# Minibinder interactions with an Aha1-like domain

The target was the Activator of Hsp90 ATPase homologue 1/2-like C-terminal domain-containing protein from Actinomycetes.

Target sequence: MAGQLRVHEDGRFAVRFERRLTHPAAKVWRALTETGLLREWFVDILDYDRSRLDFTPGAALRFAAEGMPDGEGTVVRCDPPRLLEYTWDGETLRWELHPDGAGCLLVFTNIVGDEDTAVAVKAGWAAGLDRLEDVLAADR

Starting binder sequence: EEEEKEEEKKEMFKRFAERIHEIMKKLFEEAEEENDLSEEDKELLEENYEEFEENVKLFLRNVEKGRYSVTLFFAAMYEFLEALEKLR

Predicted structure:
Amino acid sequence: MAGQLRVHEDGRFAVRFERRLTHPAAKVWRALTETGLLREWFVDILDYDRSRLDFTPGAALRFAAEGMPDGEGTVVRCDPPRLLEYTWDGETLRWELHPDGAGCLLVFTNIVGDEDTAVAVKAGWAAGLDRLEDVLAADR
Amino acid sequence: EEEEKEEEKKEMFKRFAERIHEIMKKLFEEAEEENDLSEEDKELLEENYEEFEENVKLFLRNVEKGRYSVTLFFAAMYEFLEALEKLR
């Protein structure tokens, strides 16, 4: 589903996606938080061996990739299996899982610094969420 | 000190973007030289590549302002690479 653009409270721009998944929230939560699963669908240029993606509340995150400065972030909130929010430099990623029968509703919000960037990331995240669904279908 | 580190960071992101741009350009040029592409496939490929280039320009303008949206750059790459994959 294509993202919806809104102006966030702090003047940044939010793009929001919704996906109705047939997998329980606990299963989806693993795909959002375990490095071994993230490397299968998340941001492809990341070096998952050098990155530090430990989603403990208040933890510092490192987004490493060859040829660029390491990205830095902080876990803002982590309420398993319902809510994960963290920063990546000046941007925010917020993942919500709402139980819905045997599955869940995934709500993803990416908050970025300008409107053109928000427009530009829509297709990329739509594709990324498609890959997430593929990983969930393949995972036992 | 801080300005020097910030300028160094900008240069690293610029070099990163230039390197990826060169790689994507070579992939685009190789794909365009395929003899079996339909006119529709060529148009789709060109549109996706042009969009990638516009997103590179957007990324670089943001770098000049001290904004580093790696997810924008990655999204742009993915879109183009997916278009290439569909031609196989």

All structures and effects on binding were computed rather than measured.

## Binder helix 2 and the neighboring loop

Trial 1 introduced K9G+N55M+N62K, which ranked far below the starting design, the initial incumbent. K9 in helix 1 had packed against target P69, while in helix 2 N55 had grazed target A120 and N62 had hydrogen-bonded to target D114 and T117. The variant had no reliable bound model, so its contacts could not explain the drop.

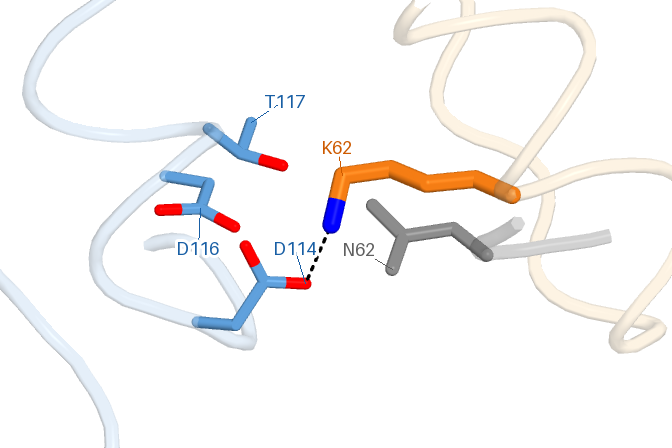
N62K near target D114, D116 and T117, with the old side chain gray, the new one orange and target residues blue. Each close-up shows one of several predicted models, with close polar atoms joined by dashes; the discussion ignores those that don't recur across predictions.

In trial 2, N62H+L72Y+M77S underperformed in silico. Besides replacing N62, it changed the helix 3 residues that had packed on target T117 (L72) and I45 (M77). Serine offers little of methionine's nonpolar surface, but placement was again too uncertain to establish a cause.

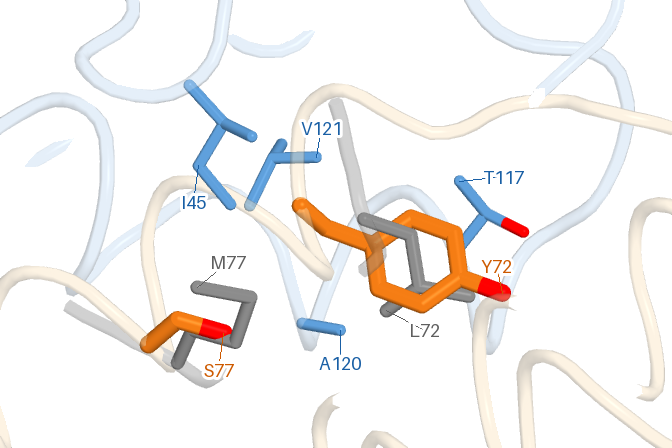
L72Y and M77S with target I45, T117, A120 and V121.

With M12E+F13Y+N62R in trial 3, predicted affinity fell. R62 traded the asparagine's hydrogen bonds for salt bridges to target D114 and D116. In helix 1, E12 and Y13 kept their predecessors' contacts with the target's M68–P69 loop, and binder F74 shifted from target D44 and I45 toward W125. Placing a charge against target P69 may have been costly, and the new salt bridges did not ensure a net gain.

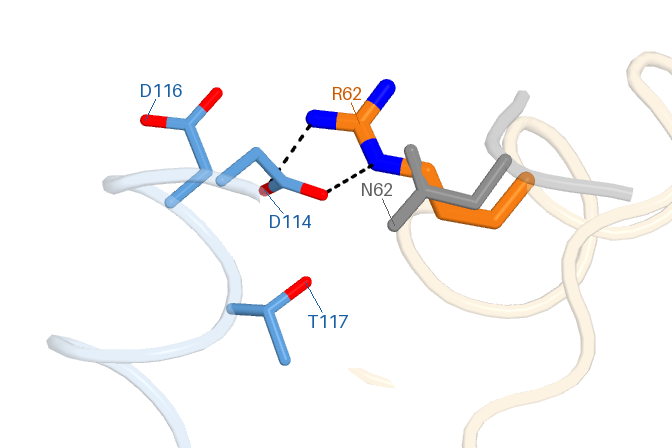
N62R beside target D114, D116 and T117.

Trial 4, F13Y+Y68F+S69A, ranked lower than the incumbent. Y13 still packed on target M68 and P69, and binder loop position 68 touched the target only lightly with either ring. Alanine at 69 could not keep the serine's hydrogen bond to target E91, a plausible contributor to the decline.

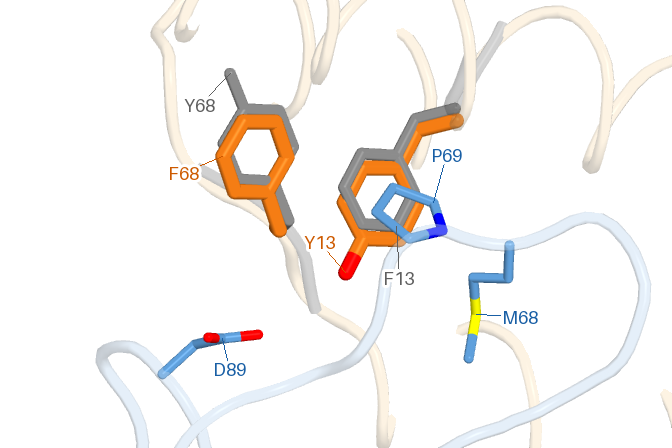
F13Y and Y68F with target M68, P69 and D89.

## Binder helix 3 and the surface around target W125

In trial 5, F74A+Y78F+R88Q outperformed the incumbent in silico. F74 had lain across target V43, D44 and I45, whereas A74 packed only on V43. Y78 had contacted target D44 and hydrogen-bonded to R131, while F78 packed on target F42, G124, W125, A127, G128 and R131. Binder position 88 made no lasting contact in either form.

Less bulk at 74 and the loss of the hydroxyl at 78 may together have let the ring settle against the target helix, where glycines leave room for it. The mutations were not tested separately, and all three passed into the new incumbent.

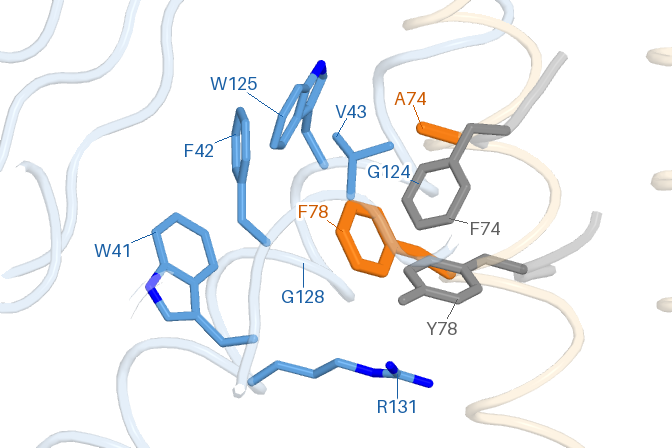
Y78F and F74A with target W41, F42, V43, G124, W125, G128 and R131.

Trial 6 tested R19K+L58F+L72Q, and predicted affinity fell. K19 lost the arginine's hydrogen bond to the backbone of target E66. F58 extended the leucine's contact with target D116 to T117 and A120, and Q72 packed on target A120 and V121, which L72 had only brushed. The added packing may have been offset by setting a polar amide against nonpolar residues.

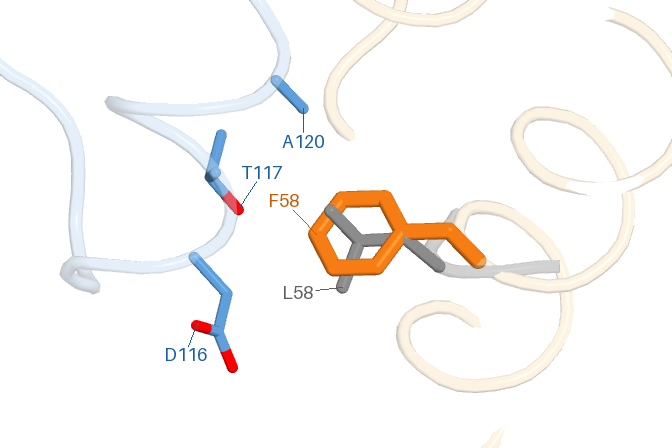
L58F beside target D116, T117 and A120.

For N62L+A75G+F78P, in trial 7, predicted affinity fell sharply. L62 lost the hydrogen bonds to target D114 and T117, G75 gave up the alanine's packing on target V121 and G124, and P78 retained only glancing contacts with target D44 and R131. Glycine and proline also tend to destabilize helices, which probably compounded the loss of the aromatic ring.

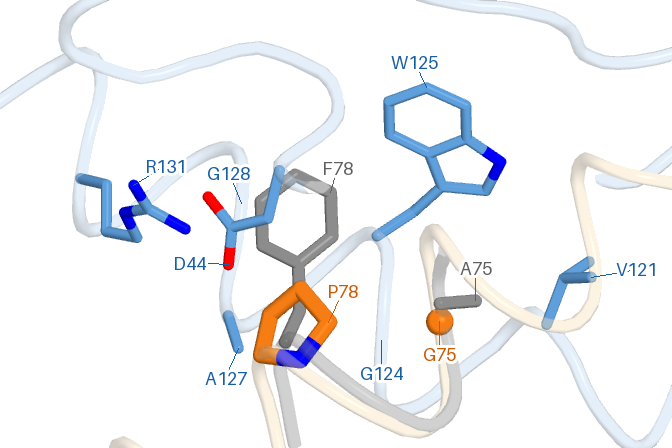
F78P and A75G with target D44, V121, G124, W125, A127, G128 and R131.

## Binder helix 1 and the outer turns of helix 3

Trial 8, F13W+N55G+L81A, ranked lower. W13 packed on target M68 and P69 as F13 had, but neighboring binder M12 lost contact with target M68. G55 and A81 shed light contacts with target A120 and with target D44 and R131, respectively. These modest changes did not identify a cause, although G55 may have weakened helix 2.

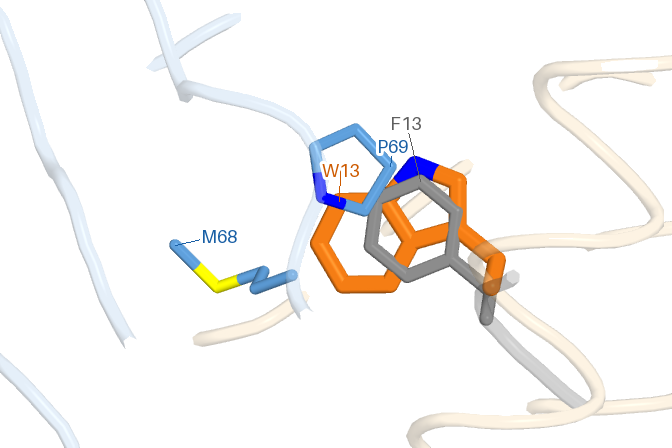
F13W against target M68 and P69.

In trial 9, F13Y+E82L+E85Q left predicted affinity essentially unchanged, and the incumbent was kept. Y13 preserved the packing on target M68 and P69, and position 85 made no steady contact before or after. L82 still packed on target A127 and removed a negative charge near target D130, without evident net benefit.

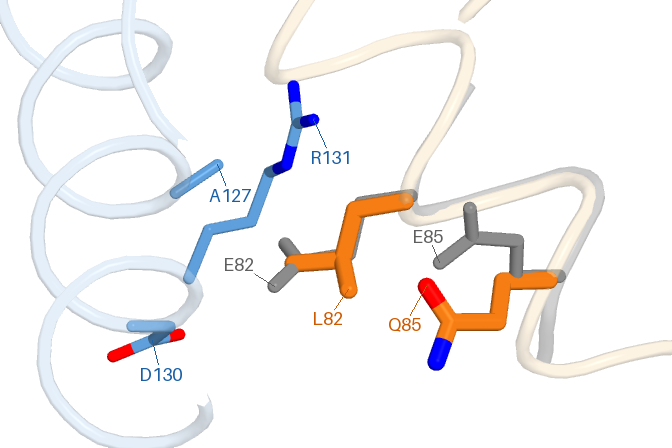
E82L and E85Q near target A127, D130 and R131.

The combination A74M+E82F+E85D underperformed in silico in trial 10. M74 packed only on target V43, as alanine had, F82 contacted both target A127 and D130, and D85 stayed clear of the target. Binder R19 lost its hydrogen bond to the target E66 backbone. The extra bulk at 74 gained no new partner and may have hindered the fit of helix 3.

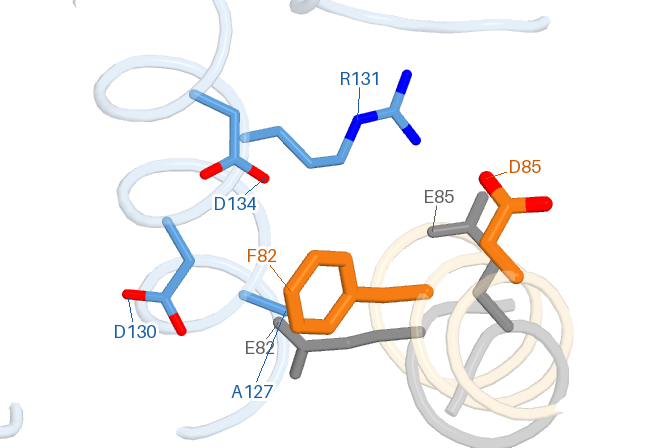
E82F and E85D near target A127, D130, R131 and D134.

## The helix 3 face and the target's V43–P69 flank

Trial 11 brought R67K+A74L+E79D, which ranked far lower. In the binder loop, K67 lost the arginine's salt bridge to target D114, while D79 kept the contact with target A123. L74 reached beyond target V43 to I45 and W88, but binder V70 lost its packing on target I45. Crowding at 74 and the missing salt bridge could both have contributed.

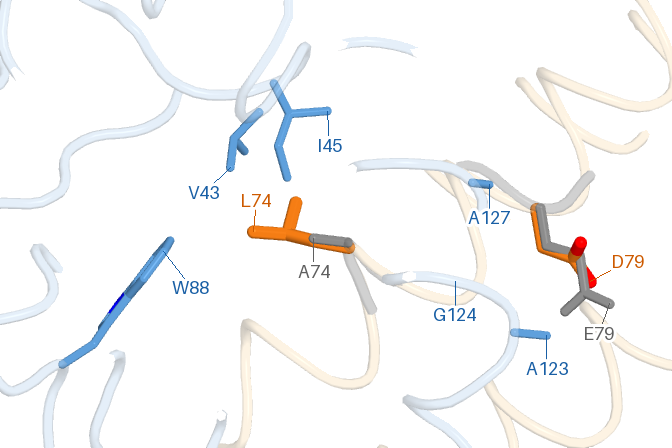
A74L and E79D with target V43, I45, W88, A123, G124 and A127.

Predicted affinity for M12I+A74V+F78N, in trial 12, fell below the incumbent's. I12 preserved the contacts with target M68 and P69, and V74 added target I45 as binder V70 lost it. N78 merely skimmed target F42, D44 and R131, suggesting that a small polar side chain could not fill the phenylalanine's site.

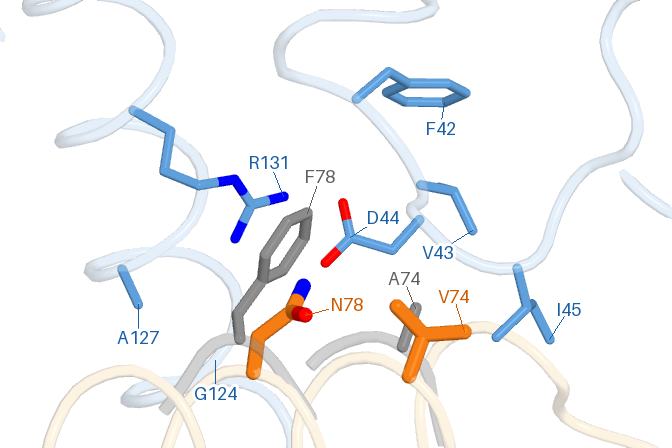
F78N and A74V with target F42, V43, D44, I45, G124, A127 and R131.

In trial 13, M12Q+F16L+R19V ranked lower. Q12 kept target P69 but lost M68, L16 kept target M68 but lost I45 and G67, and V19 could not hydrogen-bond to the target E66 backbone. New packing of binder K9 on target P69 and binder I20 on target I45 apparently did not make up for these helix 1 losses.

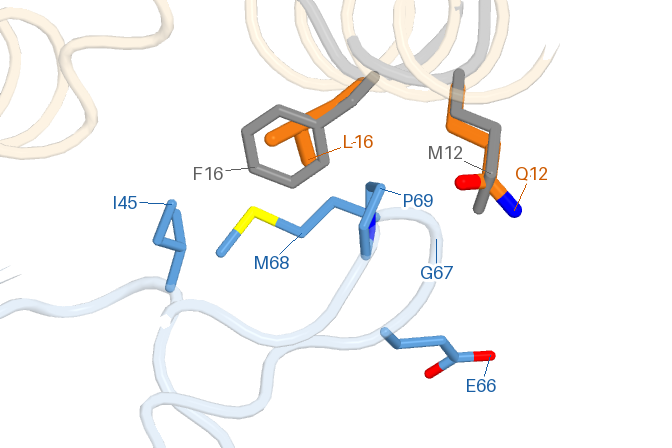
F16L and M12Q with target I45, E66, G67, M68 and P69.

## Around target E91 and the target's C-terminal helix

Trial 14, N55V+R67V+S69T, underperformed in silico. V55 lost a faint contact with target A120, and V67 gave up the salt bridge to target D114. T69 packed on target E91 and T117 but, despite its hydroxyl, did not keep the serine's hydrogen bond to E91. The loop's polar pairings therefore appeared useful.

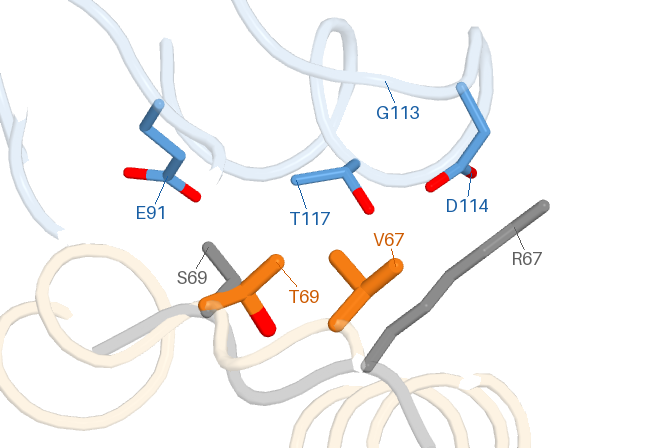
S69T and R67V with target E91, G113, D114 and T117.

With A75I+E79A+E85D in trial 15, predicted affinity fell. I75 packed on target G124 and W125 instead of V121 and G124, A79 lost target A123, and D85 remained out of contact. Binder F78 lost its packing on target F42, G124 and W125, suggesting that the branched isoleucine held the ring out of its site.

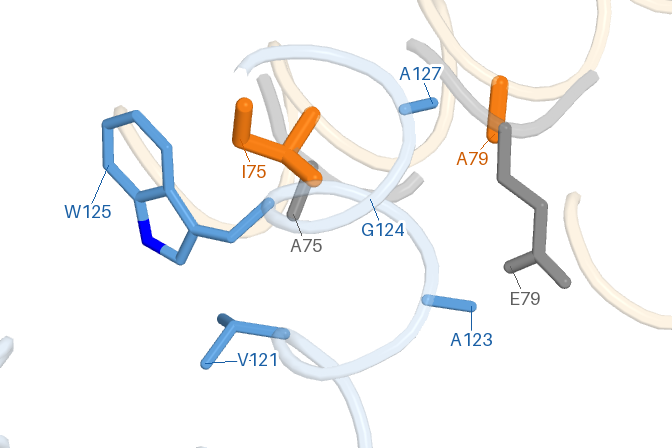
A75I and E79A with target V121, A123, G124, W125 and A127.

In trial 16, L60I+L81Q+E82S ranked level with the incumbent and was not adopted. Position 60 stayed out of the interface, and Q81 turned a light contact with target D44 into a hydrogen bond. S82 removed the charge near target D130 but loosened the packing on target A127. These changes were either minor or offset one another.

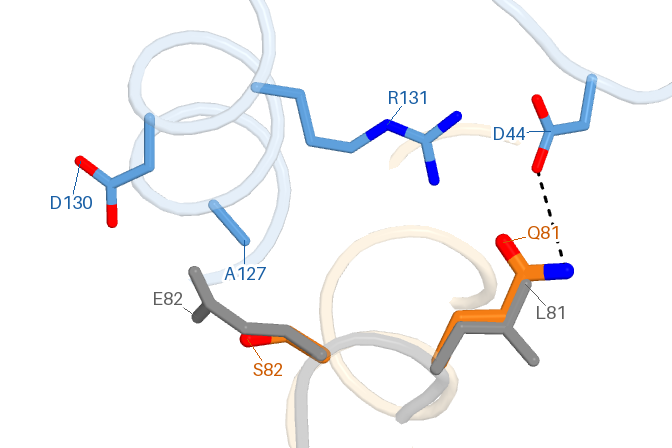
L81Q and E82S near target D44, A127, D130 and R131.

Trial 17 introduced N62V+V70A+E82S, and predicted affinity rose. V62 replaced the hydrogen bonds to target D114 and T117 with packing on target D116 and T117. A70 gave up target I45 and M68, kept W88, added D89, and hydrogen-bonded to target E91 through its backbone. S82 only grazed target A127. Helix 1 also shifted, with binder E8 and K9 taking over target P69 from binder M12 and F13.

The smaller residue at 70 may have let the start of helix 3 approach target E91. E82S had also appeared in the neutral trial 16, which hinted at the other two mutations without separating them. This variant became the incumbent.

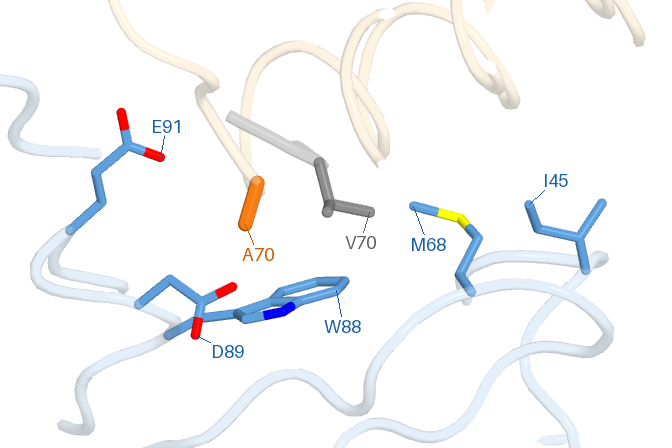
V70A with target I45, M68, W88, D89 and E91.

In trial 18, M24Y+A31E+A75S ranked far lower, and the complex could not be modelled with confidence. M24 and A31 in helix 1 had made no steady target contact, so their replacements may have affected the binder's own fold. A75 had packed on target V121 and G124, where a hydroxyl might be hard to accommodate.

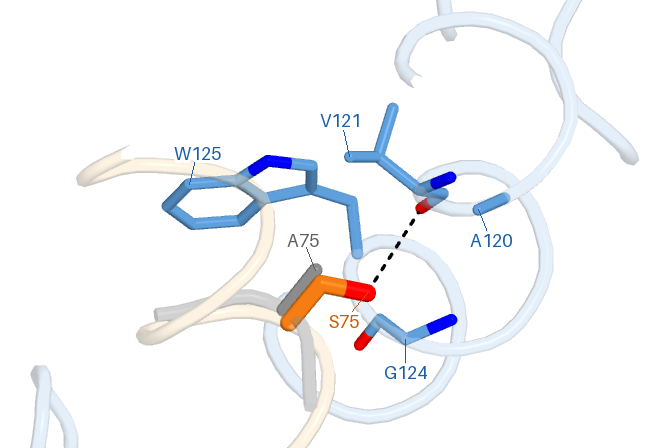
A75S near target A120, V121, G124 and W125.

For L58F+F73L+A75S, in trial 19, predicted affinity fell steeply. F58 added target D116 and T117 to the leucine's contact with A120, while L73 lost the phenylalanine's packing on target I45 and M68. S75 kept its packing and hydrogen-bonded to the backbone of target V121 and G124. Binder K9 lost its salt bridge to target D89. A75S was common to this large drop and the preceding one, but was never tested alone.

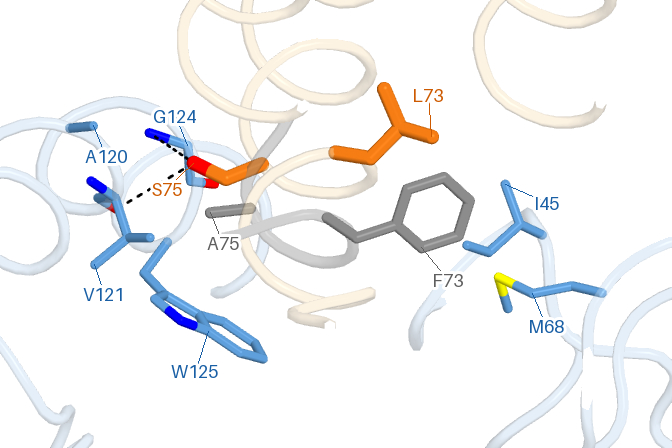
A75S and F73L with target I45, M68, A120, V121, G124 and W125.

## What the predictions favor against this target

The best design came from trial 17 and carried N62V+V70A+F74A+Y78F+E82S+R88Q. It ranked far above the starting design, with a confidently predicted interface.

Final binder sequence: EEEEKEEEKKEMFKRFAERIHEIMKKLFEEAEEENDLSEEDKELLEENYEEFEENVKLFLRVVEKGRYSATLFAAAMFEFLSALEKLQ

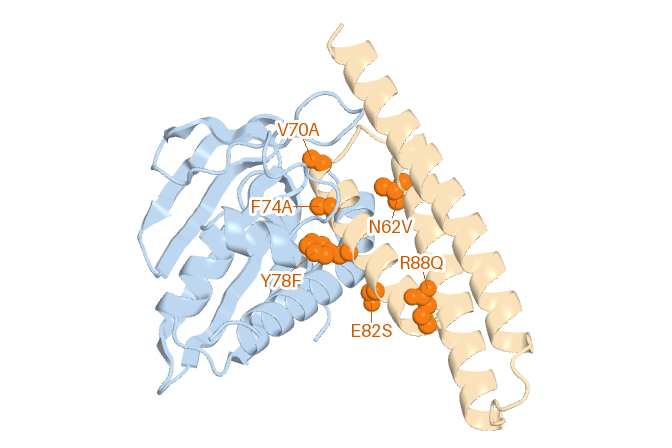
The final complex, with the target pale blue, the binder pale orange and side chains that differ from the start as orange spheres.

Because mutations were tested in groups, preferences at single positions remain inferences. The predictions favored a closely seated helix 3, with alanines at binder positions 70, 74 and 75 facing target W88, V43, W125 and V121. Phenylalanine suited position 78, against target W41–V43 and the helix from G124 to R131. Binder F16, F73 and M77 covered target I45, while binder M12 and F73 met target M68. On the other flank, binder L58, F59, V62 and L72 packed along target D116–V121, with valine the only replacement at 62 found in an improved design.

The favored polar contacts centered on target E91, which hydrogen-bonded to binder S69 and T71 and to the backbone of binder A70 and T71. Salt bridges joined binder K9 to target D89 and binder E85 to target R131. Binder position 82 appeared tolerant, accepting leucine or serine.

The predictions argued against residues larger than alanine at binder position 74, glycine, serine or isoleucine at 75, and loss of the rings at 16, 73 or 78. Variants replacing binder R19, R67 or S69 also ranked lower. Overall, they favored small residues where the two proteins approach closely, with aromatic rings where the target leaves room.